Designing a small helical binder for a bacterial restriction endonuclease

A surface that mixes small hydrophobic groups with long, positively charged side chains poses a double problem. A binder has to cover the nonpolar parts while leaving the charges either a partner or access to water. The site on our target, a bacterial restriction endonuclease, is of this kind, and the binder is a miniprotein of 63 residues.

Target sequence: MDKDLQTTLATILSQYQNSFINKVYVDENEDYDILMNVFSLTPDMKRENRQYWGRELGMCWQLIVTRICQYTCDNFQPALKIDNDEPCDLIVGQYAIDTKYRIGSGDSGTLKKFRYYGNLLSNRGYIPTLLILRNDNLPAAIQACISGRWNILTGTASLDFIQQISGFDIKFFLESNAGKYAVRSNT

Starting binder: MSEYYKQMSLEELIEEYRKLRDYLRENVPGLEKLPDDAESYTREDYVLFLEILYESREENERR

In silico complex, binder last:
């Protein structure tokens, strides 16, 4: 009985060891991006809470892209939800568009889900298109998205695509607003 | 399946990844753009690459 309990506990510890070993982290580099410049957000500020800033900048990015397309694209549609699944954020004509600020982590199950969604959208006749603001993404996430047939556009390419489909010069707009929404006051 | 790759050495993983990538580029429509690997990629990257990409091979072989 004591030996059986020790074996059970060792199995639990081994399962969590394997889970922790498989956790992949890629630190965000210290480069500024166009959204950071709008808010005067520094790399040091992001390091204070990378999860918070990543989530909020991701939501900001998604909302900006969605509103541009909603106001400018005749073929705009909100994304189709299937039960608890939302394979993309919005649709413009043939493009099924998803938005990310940065893909900095993922396990095998999460990355297979990205692959699954891309293939699902492709099989329905869409061009799955992933607009990622940052260039420093997890390599395995990029591989997963490519294997799901996502058209991956990062950094400037994501901005250029938005201008191509909407006619709105998002790059010029955001650059013109650099520093105008600073998130820390002078003291 | 993930346990299978996790037992391989780095050299074995790189070889298996490149074989799988090359197979997919050649035989699966839409995967021609799978990228080359980089020297900065870790052993854990290769395990993830293999785990993800192997499903595309299985799907292709079921057709």
């Amino acid at each position: 009985m004591d030996k059986d309990l020790q074996t059970t506990l060792a199995t639990i510890l081994s399962q969590y060891q394997n889970s922790f070993i498989n956790k992949v982290y890629v630190d965000e580099n210290e480069d500024y991006d166009i959204l950071m410049n709008v808010f005067s957000l520094t790399p040091d500020m992001k390091r204070e809470n990378r999860q918070y800033w990543g989530r909020e900048l991701g939501m900001c990015w998604q909302l900006i892209v969605t509103r541009i397309c909603q106001y400018t694209c005749d073929n705009f549609q909100p994304a189709l939800k299937i039960d608890n699944d939302e394979p993309c954020d919005l649709i413009v004509g043939q493009y099924a568009i998803d938005t990310k600020y940065r893909i900095g982590s993922g396990d095998s199950g999460t990355l297979k889900k990205f692959r699954y969604y891309g293939n699902l959208l492709s099989n329905r006749g869409y061009i799955p298109t992933l607009l990622i603001l940052r260039n420093d993404n997890l390599p395995a996430a990029i591989q997963a998205c490519i294997s799901g047939r996502w058209n991956i556009l990062t950094g400037t390419a994501s901005l250029d695509f938005i201008q191509q489909i909407s006619g709105f010069d998002i790059k010029f707009f955001l650059e013109s607003n650099a520093g105008k929404y600073a998130v820390r006051s002078n003291t | 399946m993930s346990e299978y790759y996790k037992q391989m050495s780095l050299e074995e993983l790189i070889e298996e990844y490149r074989k799988l990538r090359d197979y997919l580029r050649e035989n699966v429509p839409g995967l021609e753009k799978l990228p080359d690997d980089a020297e900065s990629y870790t052993r854990e990257d290769y395990v993830l690459f293999l785990e993800i990409l192997y499903e595309s091979r299985e799907e292709n072989e079921r057709r």

On the target, Leu111, Pro139, Ala140, Ala144 and Ile146 offer nonpolar surface, Gln143 and Ser147 offer hydrogen bonds, and Lys112, Arg115 and Arg149 carry positive charge. The binder meets them mainly with its second helix and the loop before it. All structures here are predicted, and every outcome is computed from them rather than measured. Each variant is made from the template, meaning the best design so far, and is compared with it.

We begin with Y17F, L53H and E55R. Binder Tyr17 hydrogen-bonds to target Gln143, Leu53 grazes Gln143 and Ser147, and Glu55 forms salt bridges with Lys112 and Arg115. The variant ranks worse, and no reliable bound arrangement emerges. Arginine facing the target's positive charges is a plausible cause, though the other swaps may contribute.

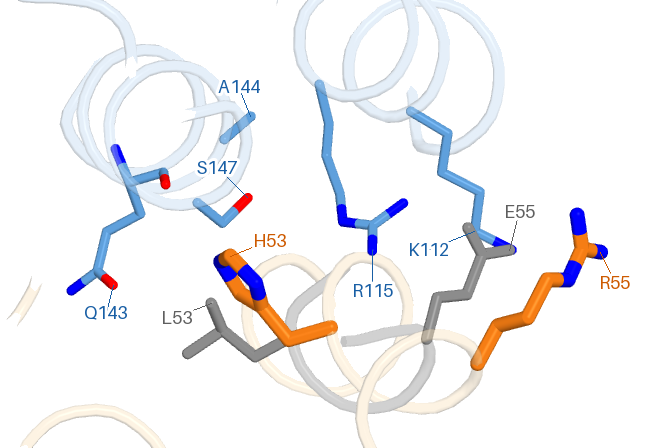
E55R and L53H are laid onto the template's pose near Lys112, Arg115 and Gln143, with old side chains gray, new ones orange and target residues blue. Here and below, any dashes link polar atoms that lie close in one sampled model; the discussion ignores those that don't recur across predictions.

G30W changes a binder loop glycine that only brushes target Arg149. This swap is predicted to stabilize the complex greatly, and the variant becomes the template. The tryptophan lies against Arg149 and hydrogen-bonds to the backbone of target Ser147, while binder Leu31 and Lys33 gain contact with Ile146. A broad aromatic ring suits arginine's flat, charged end, which probably explains part of the gain.

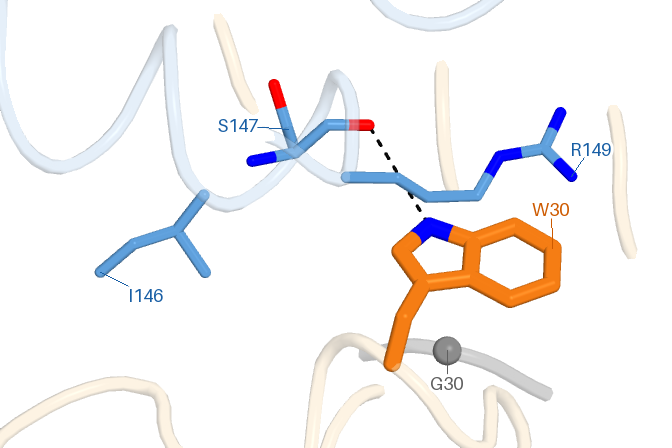
G30W is shown with target Ile146, Ser147 and Arg149.

Now pair Y17F with E55Q, removing the hydroxyl that bonds to target Gln143 and the charge that pairs with Lys112 and Arg115. The modelled interaction gets much weaker, and the binder cannot be placed with confidence. Leaving the basic patch short of acidic partners may be the trouble, but neither swap is tested alone.

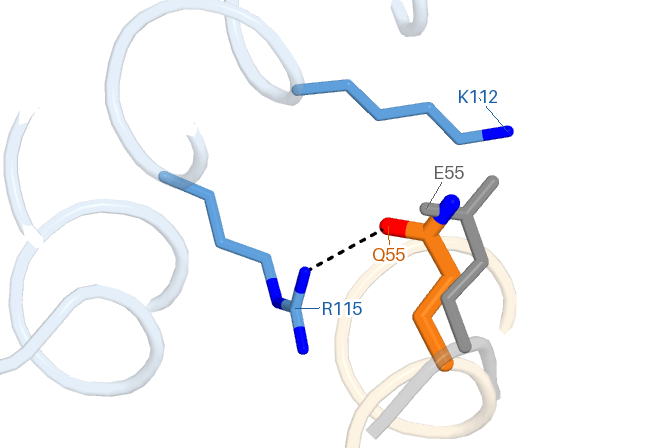
E55Q is shown with target Lys112 and Arg115.

Another variant joins Y17F, at the Gln143 contact, to E44K, where the second helix's glutamate skims target Val24. It ranks worse. Lys44 hydrogen-bonds to the backbone of target Ile21, but Phe17 hardly reaches Gln143, and binder Trp30 loses its bond to Ser147. The losses seem to outweigh the gain.

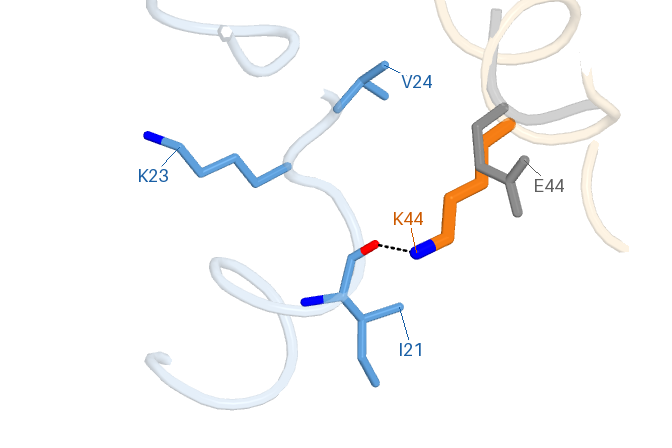
E44K appears beside target Ile21, Lys23 and Val24.

Consider Y17F, E44R and L48K together. Besides the Gln143 and Val24 contacts just described, this changes binder Leu48, which rests on target Val24, Asp107, Ser108 and Ala140. The set is predicted to be very harmful. Lys48 hydrogen-bonds to target Ser108 and the Asn22 backbone, while Phe17 and Arg44 make only glancing contact. The cost may come from partly burying a lysine, or from binder Arg63 now approaching the like charge of target Arg149.

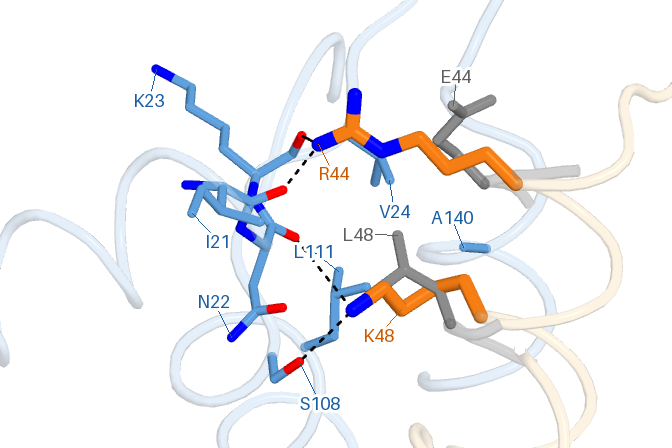
L48K and E44R are drawn with target residues including Asn22, Val24 and Ser108.

Y4K and E44K alter a binder tyrosine with no lasting target contact and the glutamate at the edge of target Val24. The variant ranks better, and both swaps enter the template. Lys44 now packs against Val24, presumably through its hydrocarbon stem, while Lys4 stays out of the interface. Since E44K ranks worse when paired with Y17F, the accompanying swap evidently matters.

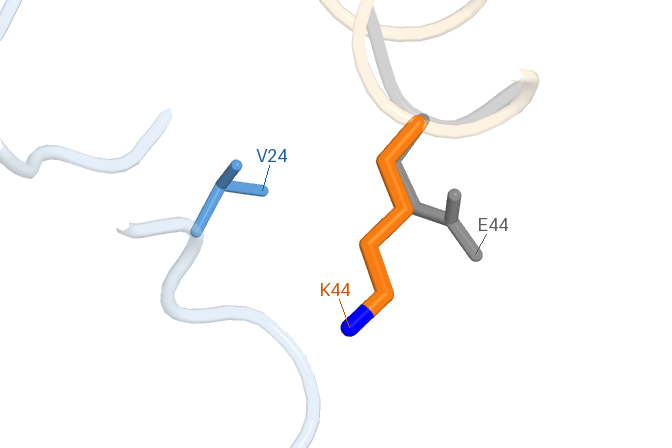
E44K is shown with target Val24.

K44S and E55D shorten two binder side chains, one lying on target Val24 and the other packing and pairing with Lys112 and Arg115. They are predicted to destabilize the complex severely. Ser44 scarcely meets Val24, and Asp55 keeps only the salt bridge to Lys112. Aspartate has the same charge as glutamate, so lost reach and packing at either position are the likelier explanation.

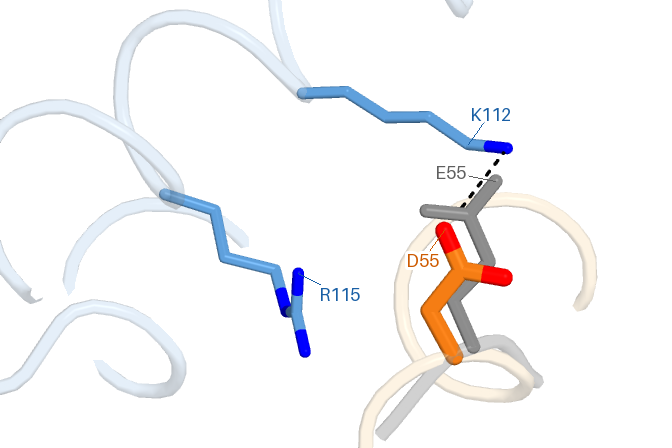
E55D appears with target Lys112 and Arg115.

Take W30D, I52T and L53T. Binder Trp30 engages target Ser147 and Arg149, Ile52 sits on Leu111, Ala140 and Ala144, and Leu53 lies at the fringe of Gln143 and Ser147. This variant ranks far worse and has no dependable docking geometry. Each swap trades nonpolar bulk for a smaller, more polar group, which probably leaves the target's hydrophobic patch poorly covered.

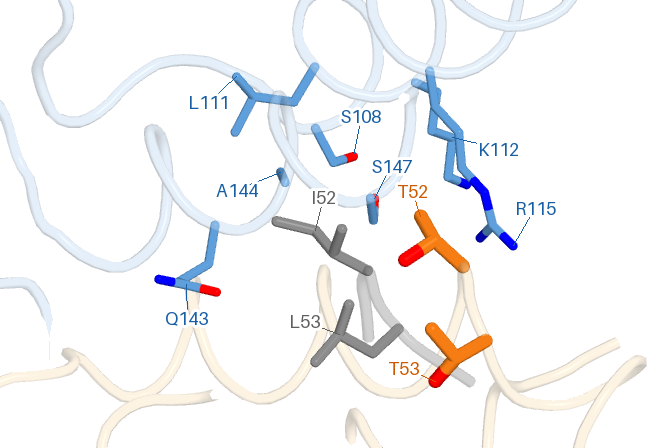
I52T and L53T are drawn with target residues including Leu111, Gln143 and Ala144.

P35T and L48T replace a loop proline lightly touching target Gln143 and Ile146, and the leucine spanning Val24, Asp107, Ser108 and Ala140. The modelled interaction weakens sharply. Thr35 gains hydrogen bonds to Gln143, but Thr48 retains only Ala140, and binder Trp30 and Lys6 lose their bonds to target Ser147 and Asn22. New hydrogen bonds apparently need not repay disturbances elsewhere.

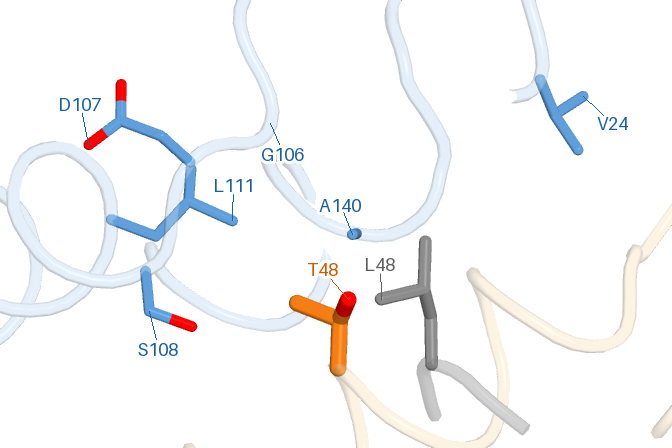
L48T is shown among target Val24, Asp107, Ser108 and Ala140.

W30Y, K33I and F49H come as a group. In the template, Trp30 meets target Ser147 and Arg149, Lys33 leans on Ile146, and Phe49 covers Pro139, Ala140 and Gln143. The group is predicted to be very harmful, and the binder's placement becomes uncertain. Tyrosine may not reproduce the indole's fit, and histidine is rather polar for a proline and alanine surface, but the effects cannot be separated.

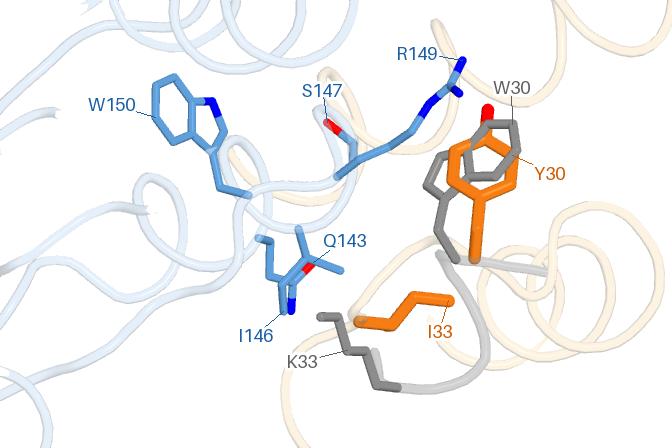
W30Y and K33I are overlaid on the template's pose near target Ile146, Ser147 and Arg149.

Now combine Y17F, E55Q and S56D. Binder Tyr17 bonds to target Gln143, Glu55 pairs with Lys112 and Arg115, and Ser56 only just reaches Arg115 and Ser147. The modelled interaction gets stronger, and all three swaps join the template. Asp56 forms a salt bridge with Arg115 and a hydrogen bond with Ser147, Gln55 still lies against Lys112, and Phe17 grazes Gln143. Recall that Y17F with E55Q ranks far worse without S56D. This suggests that the new acid makes up for the one removed, although the template has also gained Lys4 and Lys44 in between.

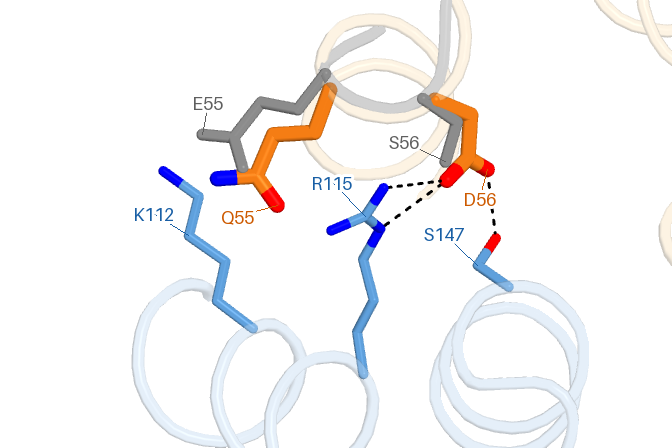
E55Q and S56D are shown with target Lys112, Arg115 and Ser147.

F49N replaces the binder ring that covers target Pro139, Ala140 and Gln143. On its own, it is predicted to destabilize the complex greatly. Asn49 touches and hydrogen-bonds to Gln143 but no longer covers the proline or the alanine. Because this is a single swap, it is good evidence that the position calls for nonpolar bulk.

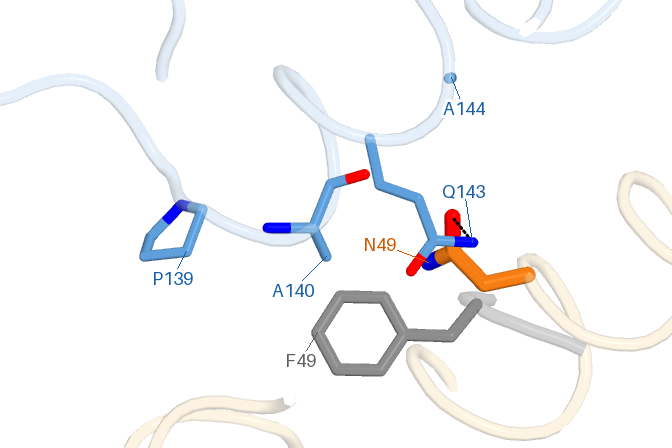
F49N is drawn with target Pro139, Ala140, Gln143 and Ala144.

L48I, E51L and L53I all lie on the binder's second helix. Leu48 contacts a target patch including Val24, Leu111 and Ala140, Glu51 hydrogen-bonds to Ser108, and Leu53 rests on Gln143. The variant ranks much worse, with no trustworthy bound structure. Leucine cannot keep the hydrogen bond, and isoleucine's branch near the backbone may fit the helix less well.

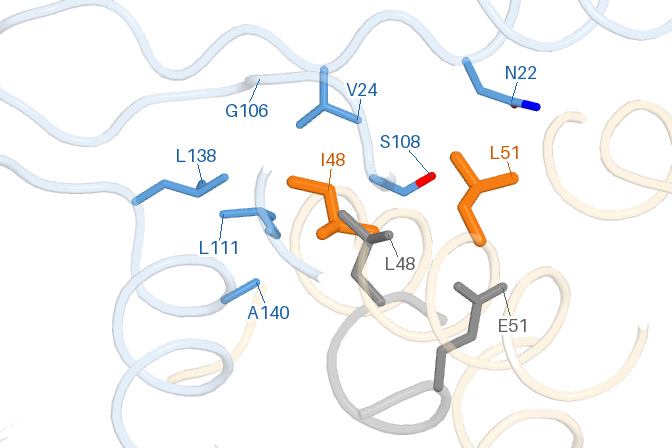
L48I and E51L appear with target residues including Val24, Ser108 and Leu111.

With L31V, K33V and E51N, the residues replaced are a loop leucine on target Ile146 and Ser147, a lysine brushing Ile146, and the glutamate bonded to Ser108. The modelled interaction becomes far weaker, and no convincing arrangement is found. All three side chains get shorter, so they may simply fail to reach the target.

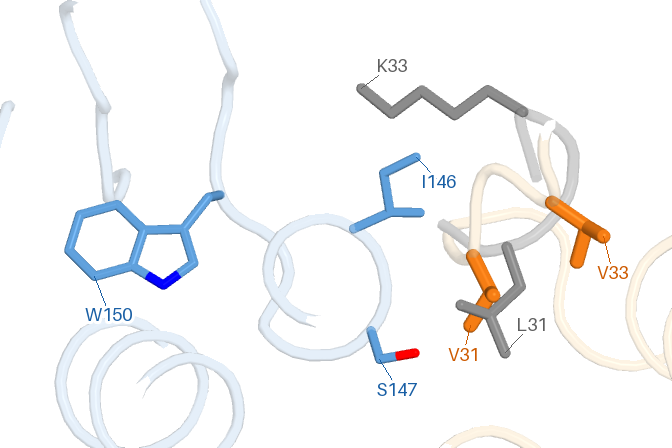
L31V and K33V are laid onto the template's pose beside target Ile146, Ser147 and Trp150.

Turn to L53V, D56L and E59D. Binder Leu53 contacts target Gln143, Asp56 bonds with Arg115 and Ser147, and Glu59 also pairs with Arg115. These swaps are predicted to be highly harmful, leaving the binding geometry unresolved. Removing one acid and shortening the other probably deprives Arg115 of its partners.

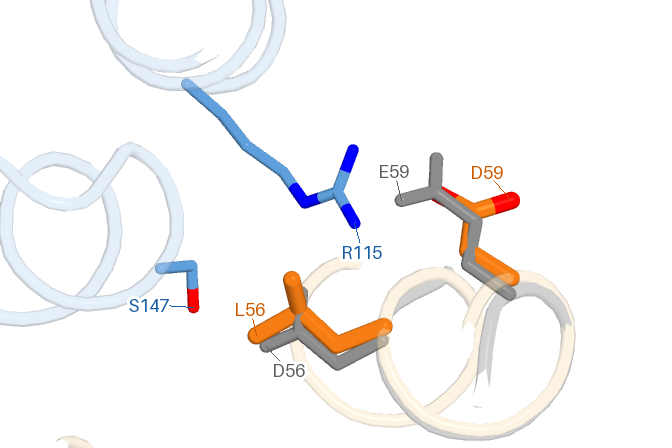
D56L and E59D are superimposed on the template's pose with target Arg115 and Ser147.

F17N changes a residue of the binder's first helix that has only marginal contact with target Gln143. The variant ranks far worse. Asn17 makes no consistent target contact, and binder Leu34 and Leu48 come away from target Ile146 and Asp107. The ring's direct contact hardly explains so large an effect, so perhaps it supports the binder's own fold.

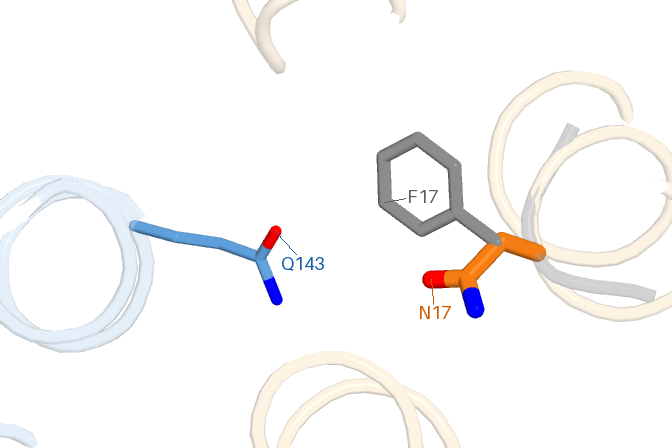
F17N is shown with target Gln143.

K6R, L31I and L48A affect a binder lysine skimming target Asn22, the leucine on Ile146 and Ser147, and the leucine reaching from Val24 to Ala140. Together they are predicted to destabilize the complex markedly, and no reliable contacts can be read. Altered packing at either leucine could be responsible, so we cannot conclude that position 48 must be large.

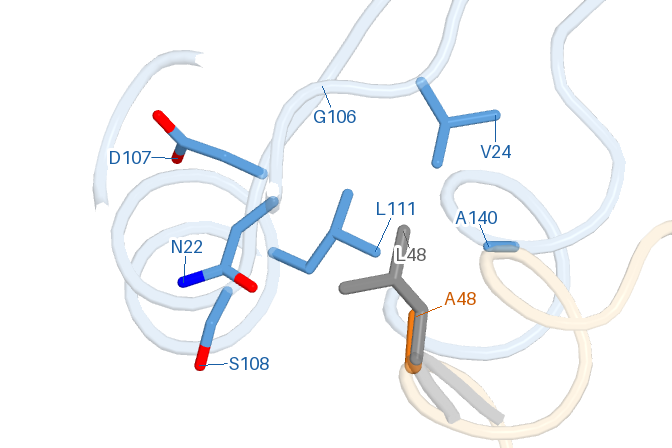
L48A is laid onto the template's pose among target Val24, Ser108, Leu111 and Ala140.

Consider A38E, L48S and Q55L. Binder Ala38 has no regular target contact, Leu48 touches target Val24, Asp107, Ser108, Leu111 and Ala140, and Gln55 lies on Lys112. The variant ranks better and becomes the template. Glu38 stays clear of the target and Ser48 keeps only Val24, but Leu55 packs against both Lys112 and Arg115, and binder Glu51 gains a salt bridge to Lys112. Leucine probably covers the hydrocarbon stems of these basic residues while nearby acids meet their tips, which may offset the packing lost at position 48.

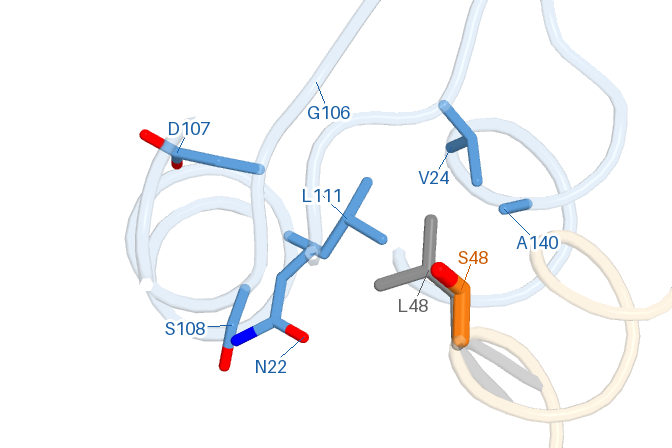
L48S is shown among target Val24, Ser108, Leu111 and Ala140.

This template is the best design overall and ranks far better than the start, with a confidently predicted interface. It carries Y4K, Y17F, G30W, A38E, E44K, L48S, E55L and S56D.

Final binder: MSEKYKQMSLEELIEEFRKLRDYLRENVPWLEKLPDDEESYTRKDYVSFLEILYLDREENERR

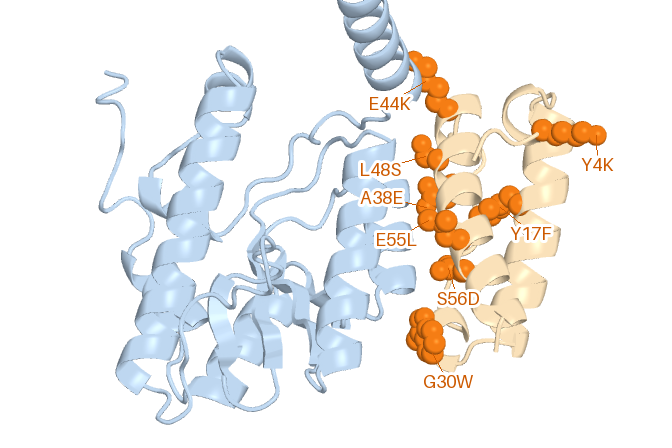
The final complex is shown with the target pale blue, the binder pale orange and the side chains that differ from the start as orange spheres.

What does this target want from a binder? The predictions favor a nonpolar center, with binder Phe49 over target Pro139 and Ala140, and Ile52 against Leu111 and Ala144. In the binder's loop they favor tryptophan at position 30 against target Arg149, with Leu31 and Leu34 on Ile146. They also favor an aromatic ring at position 17, even when it makes little direct contact. Single swaps support the choices at 17, 30 and 49, while the rest is inferred from contacts and grouped swaps.

Around the target's Lys112 and Arg115, the predictions favor acids at binder positions 51, 56 and 59. With those in place, position 55 can be neutral or hydrophobic and lie along the basic side chains. Position 48 depends on context, since most variants that change it rank far worse, yet serine appears in the best design. The changes to avoid are adding positive charge opposite the basic patch, removing an acid there without a nearby replacement, and trading the aromatic rings or the nonpolar center for small polar groups, even ones that offer a new hydrogen bond.